The target was a RanBP2-type domain-containing protein from Fusarium.

Target sequence: MATTTTVVRKDHKKWKCNKNISGRLCGTVTSMSNIYCDKCDNRRQTDDEALASDESSIGRMYHLDTSLTEHWEYTSPEPL

Starting antibody Fv, with its heavy chain (HC) and light chain (LC) each numbered sequentially: VH: EVQLQQSGVELVRAGSSVKMSCKASGYTITNYLMNWVKQRPGQGLEWIGYNPRKGREPTYNEKFKGKTTLTVDKSSNTAYMQLRSLTSEDSAVYFCARANRERDKAGMDYWGQGTTLTVSS VL: DIQMTQIPSSLSASLGDRVSISCRASQDIKYNLNWYQQKPDGTIKLLIYFASNLQSGVPSRFSGSGSGTDYSLTISNLEQEDIATYFCQQDWNKPYTFGGGTKLEIK

In silico complex, binder last:
């Protein structure tokens, strides 16, 4: 069951850049404290992956709206 | 005030190289991406690539890899684009354009005036 | 590469008119669409970023809209200074790509 929110979940520590560069995805993992990819220097964006500190996938950015507000979809349960 | 001042008109022979400049004022050039854009009559605008910030590697449109070299001189606050092995297809106006990096902004927010390159046989 | 199709290629209108320019992407670009104005002297400026956000210093008679693959630029109350060529540009995928341009003339 997926939930969407504009609030960054506390275990959401990193993100994976899915920027398409000539048909290939970037794939670089960056800290959530930085909105720009450590390799390609683009802003995190729709379809970028949400990661826990161990880099396991916990969701994705499902939408960057026209006010540039990030909407996250979390697909793993929040740890207790 | 942010301004990008590009070098003047270039008339060069086929087979040679040219290096054009884009001098930034009003901000530190290495804090922003600097895009380069080619405009030929009837061909529209083509993105060439950008100089990254903070001494990272430049990014190139694959179409222009091998043709172009993008560099930055921080001490003069100037970005450079070198084109090599010039042909008539390289005749165009070339623009530098800064990418906006404010959290709630996007797009190429400041543009140079363009450098016209004419390649003669 | 994402192809950007811009319609019309040229447009003739009267002062005070409201005109719209269409930009279609070959795939969904998730609002990653910017609009630029190139004046007859060749100078270029940003008008609209991220589909609908007005760049600082741009008159409010300019507006952007759209989603998915279809975007538009609307200019209300045309003024003489709006004589220019207009380009859309996507920054969803690299390489970045531009529309073919729309040359606006005032008759």
């Amino acid at each position: 069951m997926a939930t969407t929110t504009t609030v960054v979940r506390k275990d959401h520590k990193k993100w994976k850049c899915n920027k398409n560069i000539s048909g290939r995805l970037c794939g670089t993992v960056t800290s959530m404290s930085n909105i720009y990819c450590d390799k390609c220097d683009n802003r995190r964006q729709t379809d970028d992956e949400a990661l826990a500190s161990d880099e396991s996938s916990i969701g994705r950015m499902y939408h960057l709206d026209t006010s540039l507000t990030e909407h996250w979809e979390y697909t793993s349960p929040e740890p207790l | 005030e942010v301004q990008l001042q590009q070098s003047g008109v270039e008339l060069v022979r086929a087979g040679s190289s040219v290096k054009m400049s884009c001098k930034a004022s009003g901000y530190t050039i290495t804090n922003y991406l600097m895009n380069w854009v080619k405009q030929r009559p009837g061909q529209g605008l083509e993105w060439i690539g950008y100089n990254p910030r903070k001494g990272r590697e430049p990014t190139y449109n694959e179409k222009f890899k091998g043709k172009t070299t993008l560099t930055v001189d921080k001490s003069s606050n100037t970005a450079y684009m070198q084109l090599r092995s010039l042909t008539s297809e390289d005749s165009a106006v070339y623009f530098c354009a800064r990418a906006n990096r404010e959290r709630d902004k996007a797009g190429m927010d400041y543009w140079g005036q363009g450098t016209t390159l004419t390649v003669s046989s | 590469d994402i192809q950007m199709t811009q319609i019309p290629s040229s447009l003739s209108a009267s002062l005070g008119d409201r005109v719209s320019i269409s930009c279609r992407a070959s795939q969904d670009i998730k609002y990653n669409l910017n609009w630029y104005q190139q004046k007859p002297d060749g100078t270029i400026k940003l008008l609209i970023y991220f589909a609908s956000n007005l760049q600082s210093g741009v008159p409010s008679r300019f507006s952007g809209s759209g989603s998915g693959t279809d975007y538009s630029l609307t200019i209300s109350n045309l003024e003489q200074e709006d004589i220019a060529t207009y380009f859309c540009q996507q920054d969803w995928n690299k390489p970045y790509t531009f529309g073919g341009g729309t040359k606006l003339e005032i008759k």

All structures, and the effect of every change on binding, were predicted by computation rather than measured.

The first variant carried LC Y31G in CDR-L1, where the tyrosine rested against target His63 and Thr66. The predicted consequence was weakened binding. Glycine made no lasting contact with the target, which suggested that this position needed a side chain to reach across the interface.

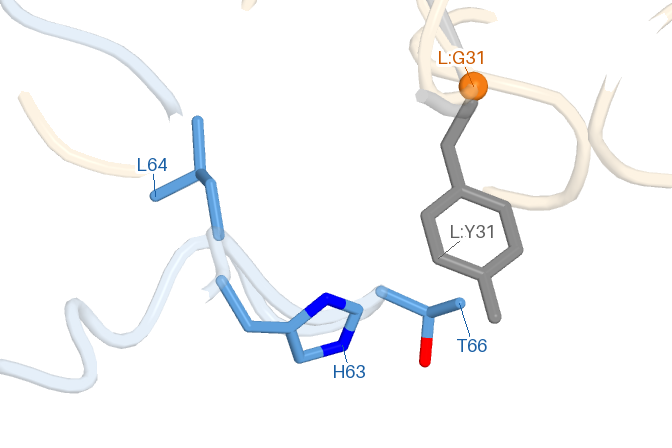
LC Y31G, with the old side chain in gray, the new residue in orange, and target His63, Leu64 and Thr66 in blue. These views use one predicted model apiece and draw its polar contacts as dashes; some don't hold up in repeat predictions, and the text doesn't count them.

LC S52G removed a CDR-L2 hydroxyl side chain that only grazed target Thr66. It rendered the binder neither more nor less potent in the prediction, and was not kept. The glancing contact disappeared, so it had probably contributed little.

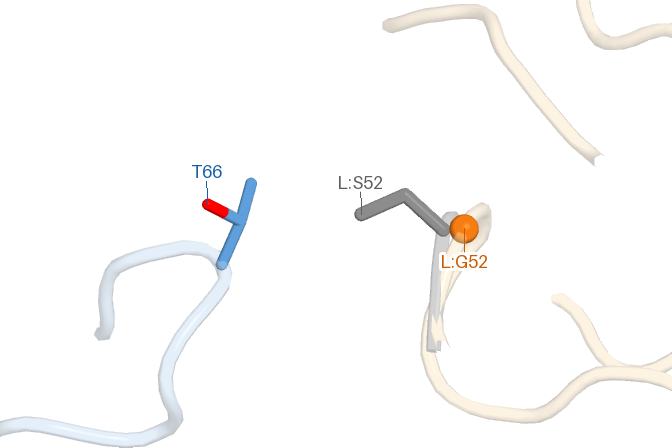
LC S52G beside target Thr66.

LC F50I replaced a CDR-L2 phenylalanine that lay across target Leu64, Asp65, Thr66 and Leu68. With isoleucine swapped in, the design ended up a weaker predicted binder. Ile50 reached only Thr66 and Leu68, and elsewhere HC Arg103 drew away from target Ile35 and Arg44. Although both side chains are hydrophobic, the flat ring apparently covered this patch better than the branched chain.

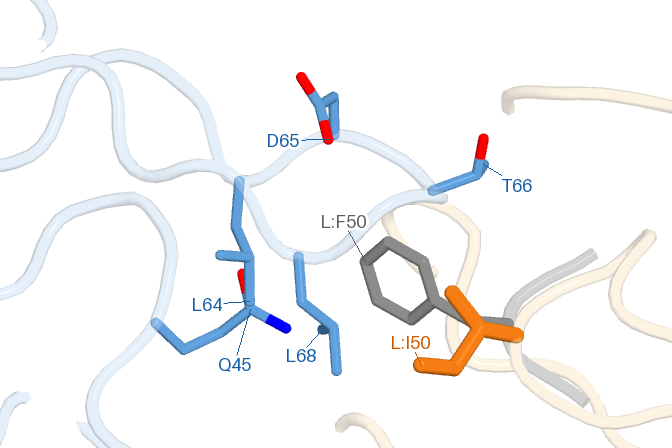
LC F50I with target Gln45, Leu64, Asp65, Thr66 and Leu68.

HC D104E lengthened an acidic CDR-H3 residue that brushed target Leu68. The change was computed to be binding-neutral, and the baseline stood. Glutamate touched Leu68 just as lightly, as might be expected of a carboxylate beside a hydrocarbon side chain.

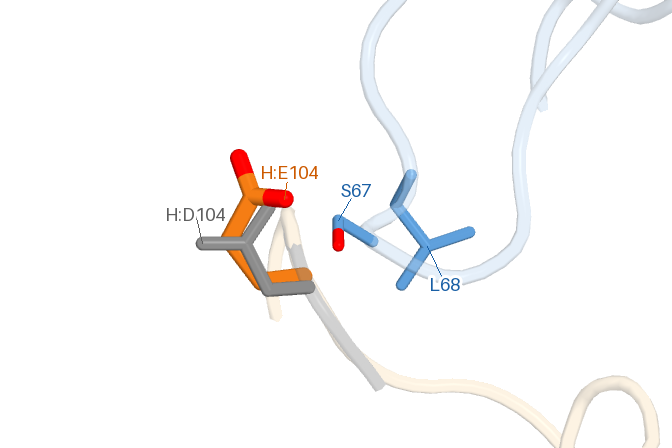
HC D104E near target Ser67 and Leu68.

The next variant combined HC R101Q with LC K30P + Y31L + S52T. HC Arg101, in CDR-H3, lay against target Tyr36, hydrogen-bonded to it through its own backbone, and formed a salt bridge with target Asp41. LC Lys30 met target Thr46, while LC Tyr31 and Ser52 bordered target Thr66. Calculations indicated that the set was neutral toward complex formation, and it was not adopted.

Gln101 kept the Tyr36 contacts but lost the salt bridge. Pro30 only skimmed Thr46, Leu31 settled against target Asp65 and Thr66, and Thr52 remained marginal. Nearby, HC Arg56 gained a salt bridge to target Asp38, while HC Arg53 stopped packing against Asp41. Gains and losses may have cancelled.

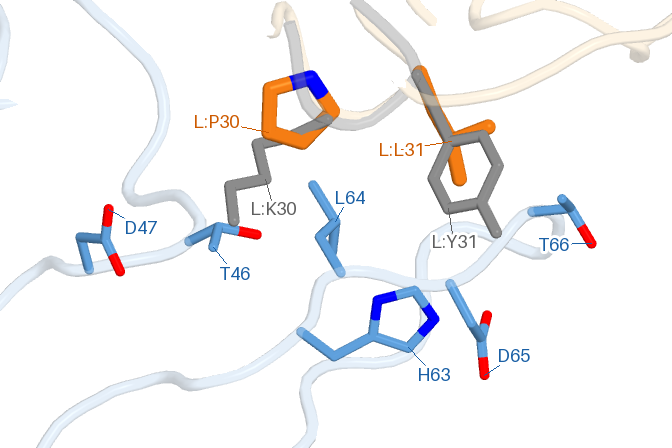
LC K30P + Y31L with target Thr46, Asp47 and His63 through Thr66.

LC Y31V put a short, branched residue in place of the ring that met target His63 and Thr66. The modelled consequence was weaker binding. Valine retained Thr66 but not His63, and a new salt bridge from HC Arg103 to target Glu70 did not make up the difference. As with glycine, too little reach was a plausible cause.

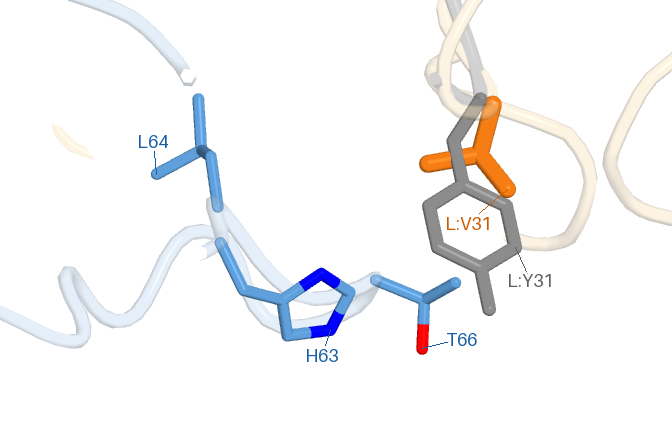
LC Y31V facing target His63, Leu64 and Thr66.

HC R56W altered a CDR-H2 arginine that hydrogen-bonded to the backbone of target Cys37 and Asp38, leaned on Asp38 and paired with the charge of Asp41. It left predicted potency about the same, so the starting design remained the baseline. Tryptophan kept the bond to the Asp38 backbone and lay against both aspartates. Its broad ring may have compensated for the lost polar interactions.

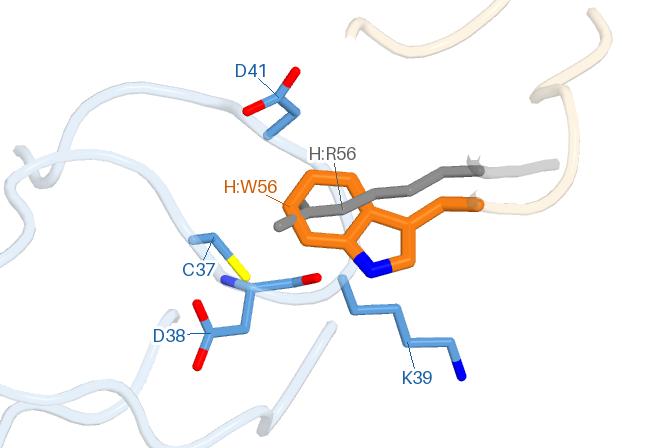
HC R56W among target Cys37, Asp38, Lys39 and Asp41.

HC L33V shortened a CDR-H1 leucine that pressed against target Asp41. With valine in place, the design became a stronger predicted binder and the new baseline. Val33 still met Asp41, while HC Arg56 gained a salt bridge to target Asp38 and the backbone of HC Arg103 bonded to target Arg43. The smaller residue perhaps let the neighboring loops settle more favorably.

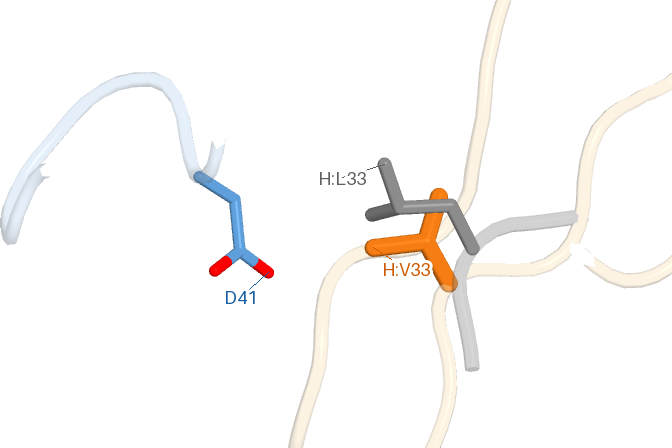
HC L33V against target Asp41.

On this baseline, HC D104N removed the charge from the aspartate at the edge of target Leu68. The change was predicted to be binding-neutral and was set aside. Asparagine sat more closely against Leu68, but that contact alone seemed to be worth little.

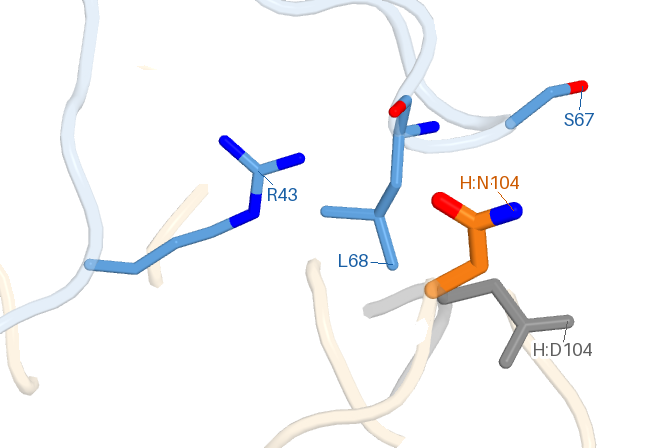
HC D104N with target Arg43, Ser67 and Leu68.

HC Y50E + R56H and LC Y31D + F50T were then tried together. HC Tyr50 had hydrogen-bonded to the backbone of target Cys40, and HC Arg56 had engaged target Cys37, Asp38 and Asp41. The LC rings had covered much of the target stretch from His63 to Leu68. Calculations indicated that the combination disfavored complex formation.

HC Glu50 lost the bond to Cys40. His56 kept the Asp38 backbone bond and touched target Lys39, but formed no salt bridges. LC Asp31 met only Thr66, and LC Thr50 scarcely reached the target. Lost aromatic packing and charge pairing were both plausible causes, though no single change could be blamed.

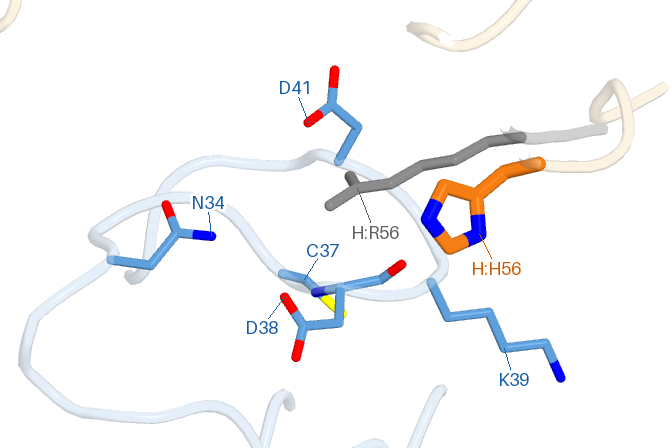
HC R56H with target Asn34, Cys37, Asp38, Lys39 and Asp41.

Another variant joined HC D104N + M108L to LC N32K + K94Y. HC Asp104 grazed target Leu68, HC Met108 had no stable target contact, and LC Asn32 hydrogen-bonded to target Gln45. LC Lys94, in CDR-L3, paired backbone to backbone with target Asn20 and Ser22, rested on Ile21 and bonded to the Cys40 backbone. The predicted consequence was strengthened binding, and all four changes entered the baseline.

Tyr94 preserved the backbone pairing and spread over target Lys19 as well as Ile21. Lys32 kept the Gln45 bond despite lying near the like charge of Lys19, while Asn104 stayed peripheral and Leu108 out of contact. HC Arg56 lost its salt bridge to Asp41, and HC Arg103 its bond to Arg43. A ring suits the hydrocarbon parts of lysine and isoleucine, so Tyr94 may have helped, but its effect was not isolated.

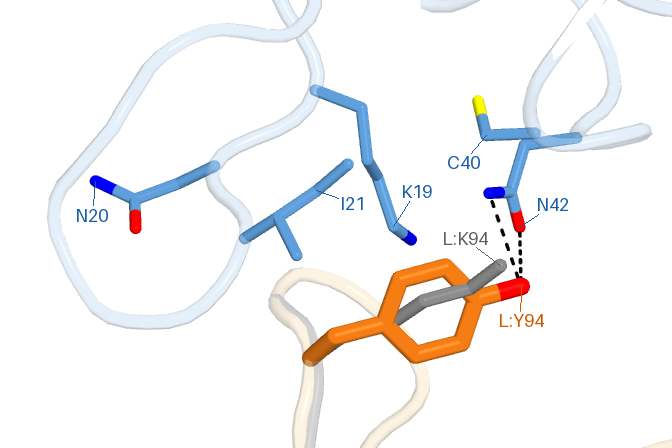
LC K94Y with target Lys19, Asn20, Ile21, Cys40 and Asn42.

HC Y32H changed a CDR-H1 residue that had no persistent contact with the target. It made the modelled binder neither more nor less potent and was not retained. Histidine also stayed clear of the target. New contacts from HC Pro52 and Arg101 to target Asp41, and from HC Arg53 to target Tyr36, brought no evident benefit.

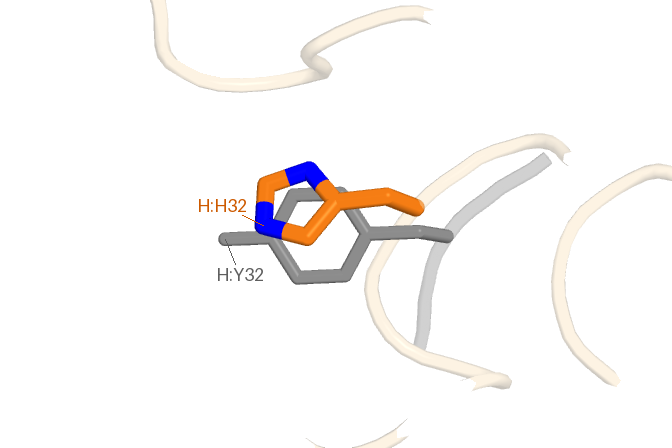
HC Y32H, with no target residue near enough to be drawn.

HC A99E introduced a charge in CDR-H3, where alanine made no regular target contact. With glutamate swapped in, the design ended up a stronger predicted binder, and the change was carried forward. Glu99 did not engage the target either. HC Pro52, Arg53 and Arg56 gained packing against target Asp41, Tyr36 and Lys39, respectively. HC Arg101 lost its salt bridge to Asp41, and HC Arg103 withdrew from target Ile35 and the similarly charged Arg44. An indirect effect on loop shape was possible, but the contacts did not clearly explain the gain.

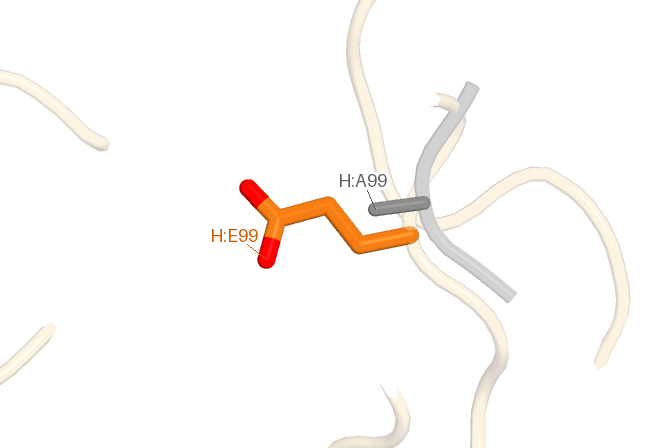
HC A99E, with no target residue within drawing range.

LC Y94F removed the hydroxyl from a tyrosine that now lay against target Lys19, Ile21 and Asn42 and hydrogen-bonded to Asn42. The change was binding-neutral in the prediction, so tyrosine stayed. Phenylalanine lost Asn42 but kept the remaining packing and the backbone pairing, which implied that the hydroxyl was dispensable.

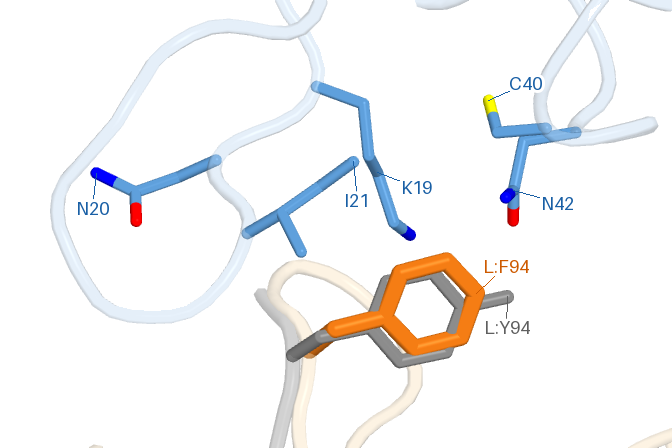
LC Y94F beside target Lys19, Asn20, Ile21, Cys40 and Asn42.

HC T59G + R101Y was next combined with LC F50L + Y94F. HC Thr59 had lightly touched target Ile21, and HC Arg101 had held target Tyr36 and the Asp41 backbone. LC Phe50 had covered the patch around target Thr66, and LC Tyr94 the patch around Ile21. Calculations indicated that this variant strongly disfavored complex formation.

Tyr101 and Phe94 preserved most of the earlier contacts, but Gly59 made none, and Leu50 lost target Leu64 and Asp65. That loss echoed LC F50I and probably contributed, although the size of the drop could not be assigned to one change.

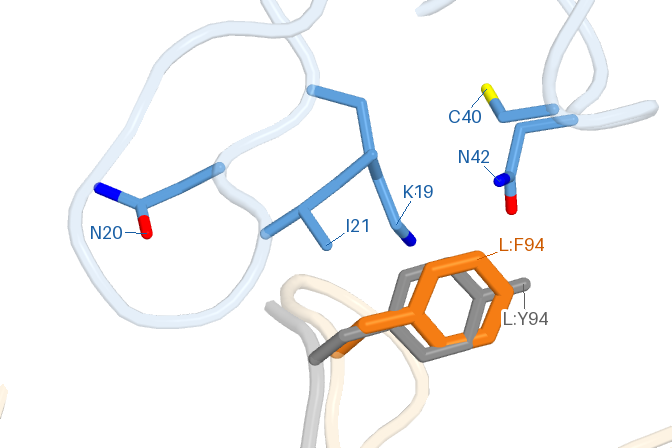
LC Y94F in the combined variant, with target Lys19, Asn20, Ile21, Cys40 and Asn42.

LC Y31E placed an acid where tyrosine still met target His63 and Thr66. The computed consequence was preserved binding, and the baseline was unchanged. Glutamate touched only Thr66, just as valine had, so contacts alone did not explain their different outcomes. Its greater length, or the changes accumulated in the baseline, may have made the ring easier to spare.

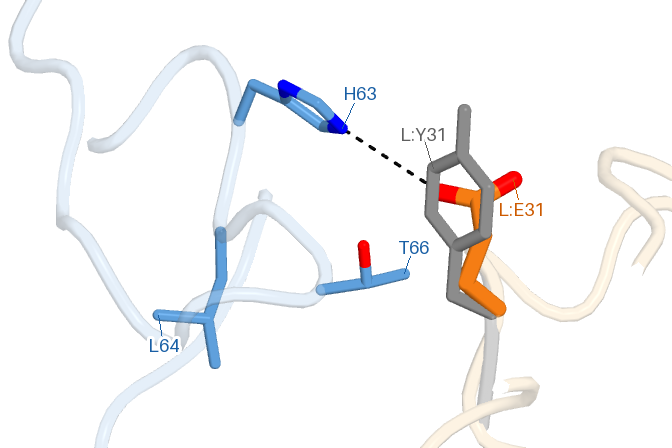
LC Y31E facing target His63, Leu64 and Thr66.

HC R101G was tried with LC Y31T + Y94Q + P95F. HC Arg101 had engaged target Tyr36 and Asp41, LC Tyr31 target His63 and Thr66, and LC Tyr94 target Lys19 through Ser22 and Asn42. LC Pro95 had only brushed Ser22. The set rendered the binder far less potent in the prediction.

Gly101 kept only its backbone bond to Tyr36, and Thr31 reached only Thr66. Gln94 held Asn20, Ile21 and Asn42 but lost the Lys19 packing and the Ser22 backbone bond, while Phe95 barely met the target. Thinning several parts of the interface at once was the likely cause.

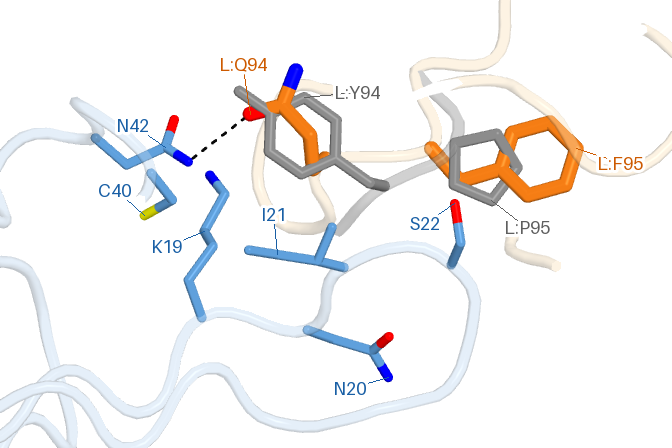
LC Y94Q + P95F with target Lys19 through Ser22, Cys40 and Asn42.

The best design overall therefore carried HC L33V + A99E + D104N + M108L and LC N32K + K94Y. It was predicted to bind far better than the starting antibody, and its interface was modelled with confidence.

Final sequence: VH: EVQLQQSGVELVRAGSSVKMSCKASGYTITNYVMNWVKQRPGQGLEWIGYNPRKGREPTYNEKFKGKTTLTVDKSSNTAYMQLRSLTSEDSAVYFCARENRERNKAGLDYWGQGTTLTVSS VL: DIQMTQIPSSLSASLGDRVSISCRASQDIKYKLNWYQQKPDGTIKLLIYFASNLQSGVPSRFSGSGSGTDYSLTISNLEQEDIATYFCQQDWNYPYTFGGGTKLEIK

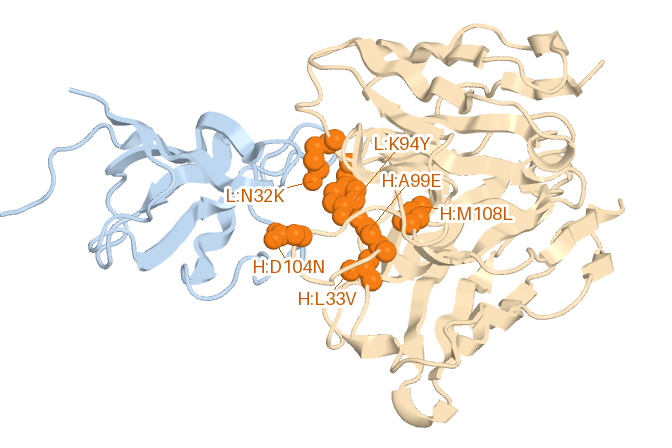
The whole final complex, with the target in pale blue, the binder in pale orange and the side chains that differ from the start as orange spheres.

Against the target loop from Tyr36 to Asp41, the predictions favored large HC side chains able both to pack and to donate hydrogen bonds: Tyr50, Arg53, Arg56 and Arg101. Individual salt bridges appeared negotiable, since tryptophan was tolerated at HC 56. Valine was preferred to leucine at HC 33, and glutamate to alanine at HC 99, even without direct contact.

On the LC side, the predictions favored an aromatic ring at position 50 to span target Leu64 to Leu68. Tyrosine or phenylalanine suited LC 94, with its backbone paired to target Asn20 and Ser22, and a hydrogen-bonding residue at LC 32 accompanied LC Trp92 at target Gln45. LC 31 did best with tyrosine or, in the later baseline, glutamate. The choices to avoid were glycine or valine at LC 31, aliphatic replacements at LC 50, and combinations that stripped packing from several patches together.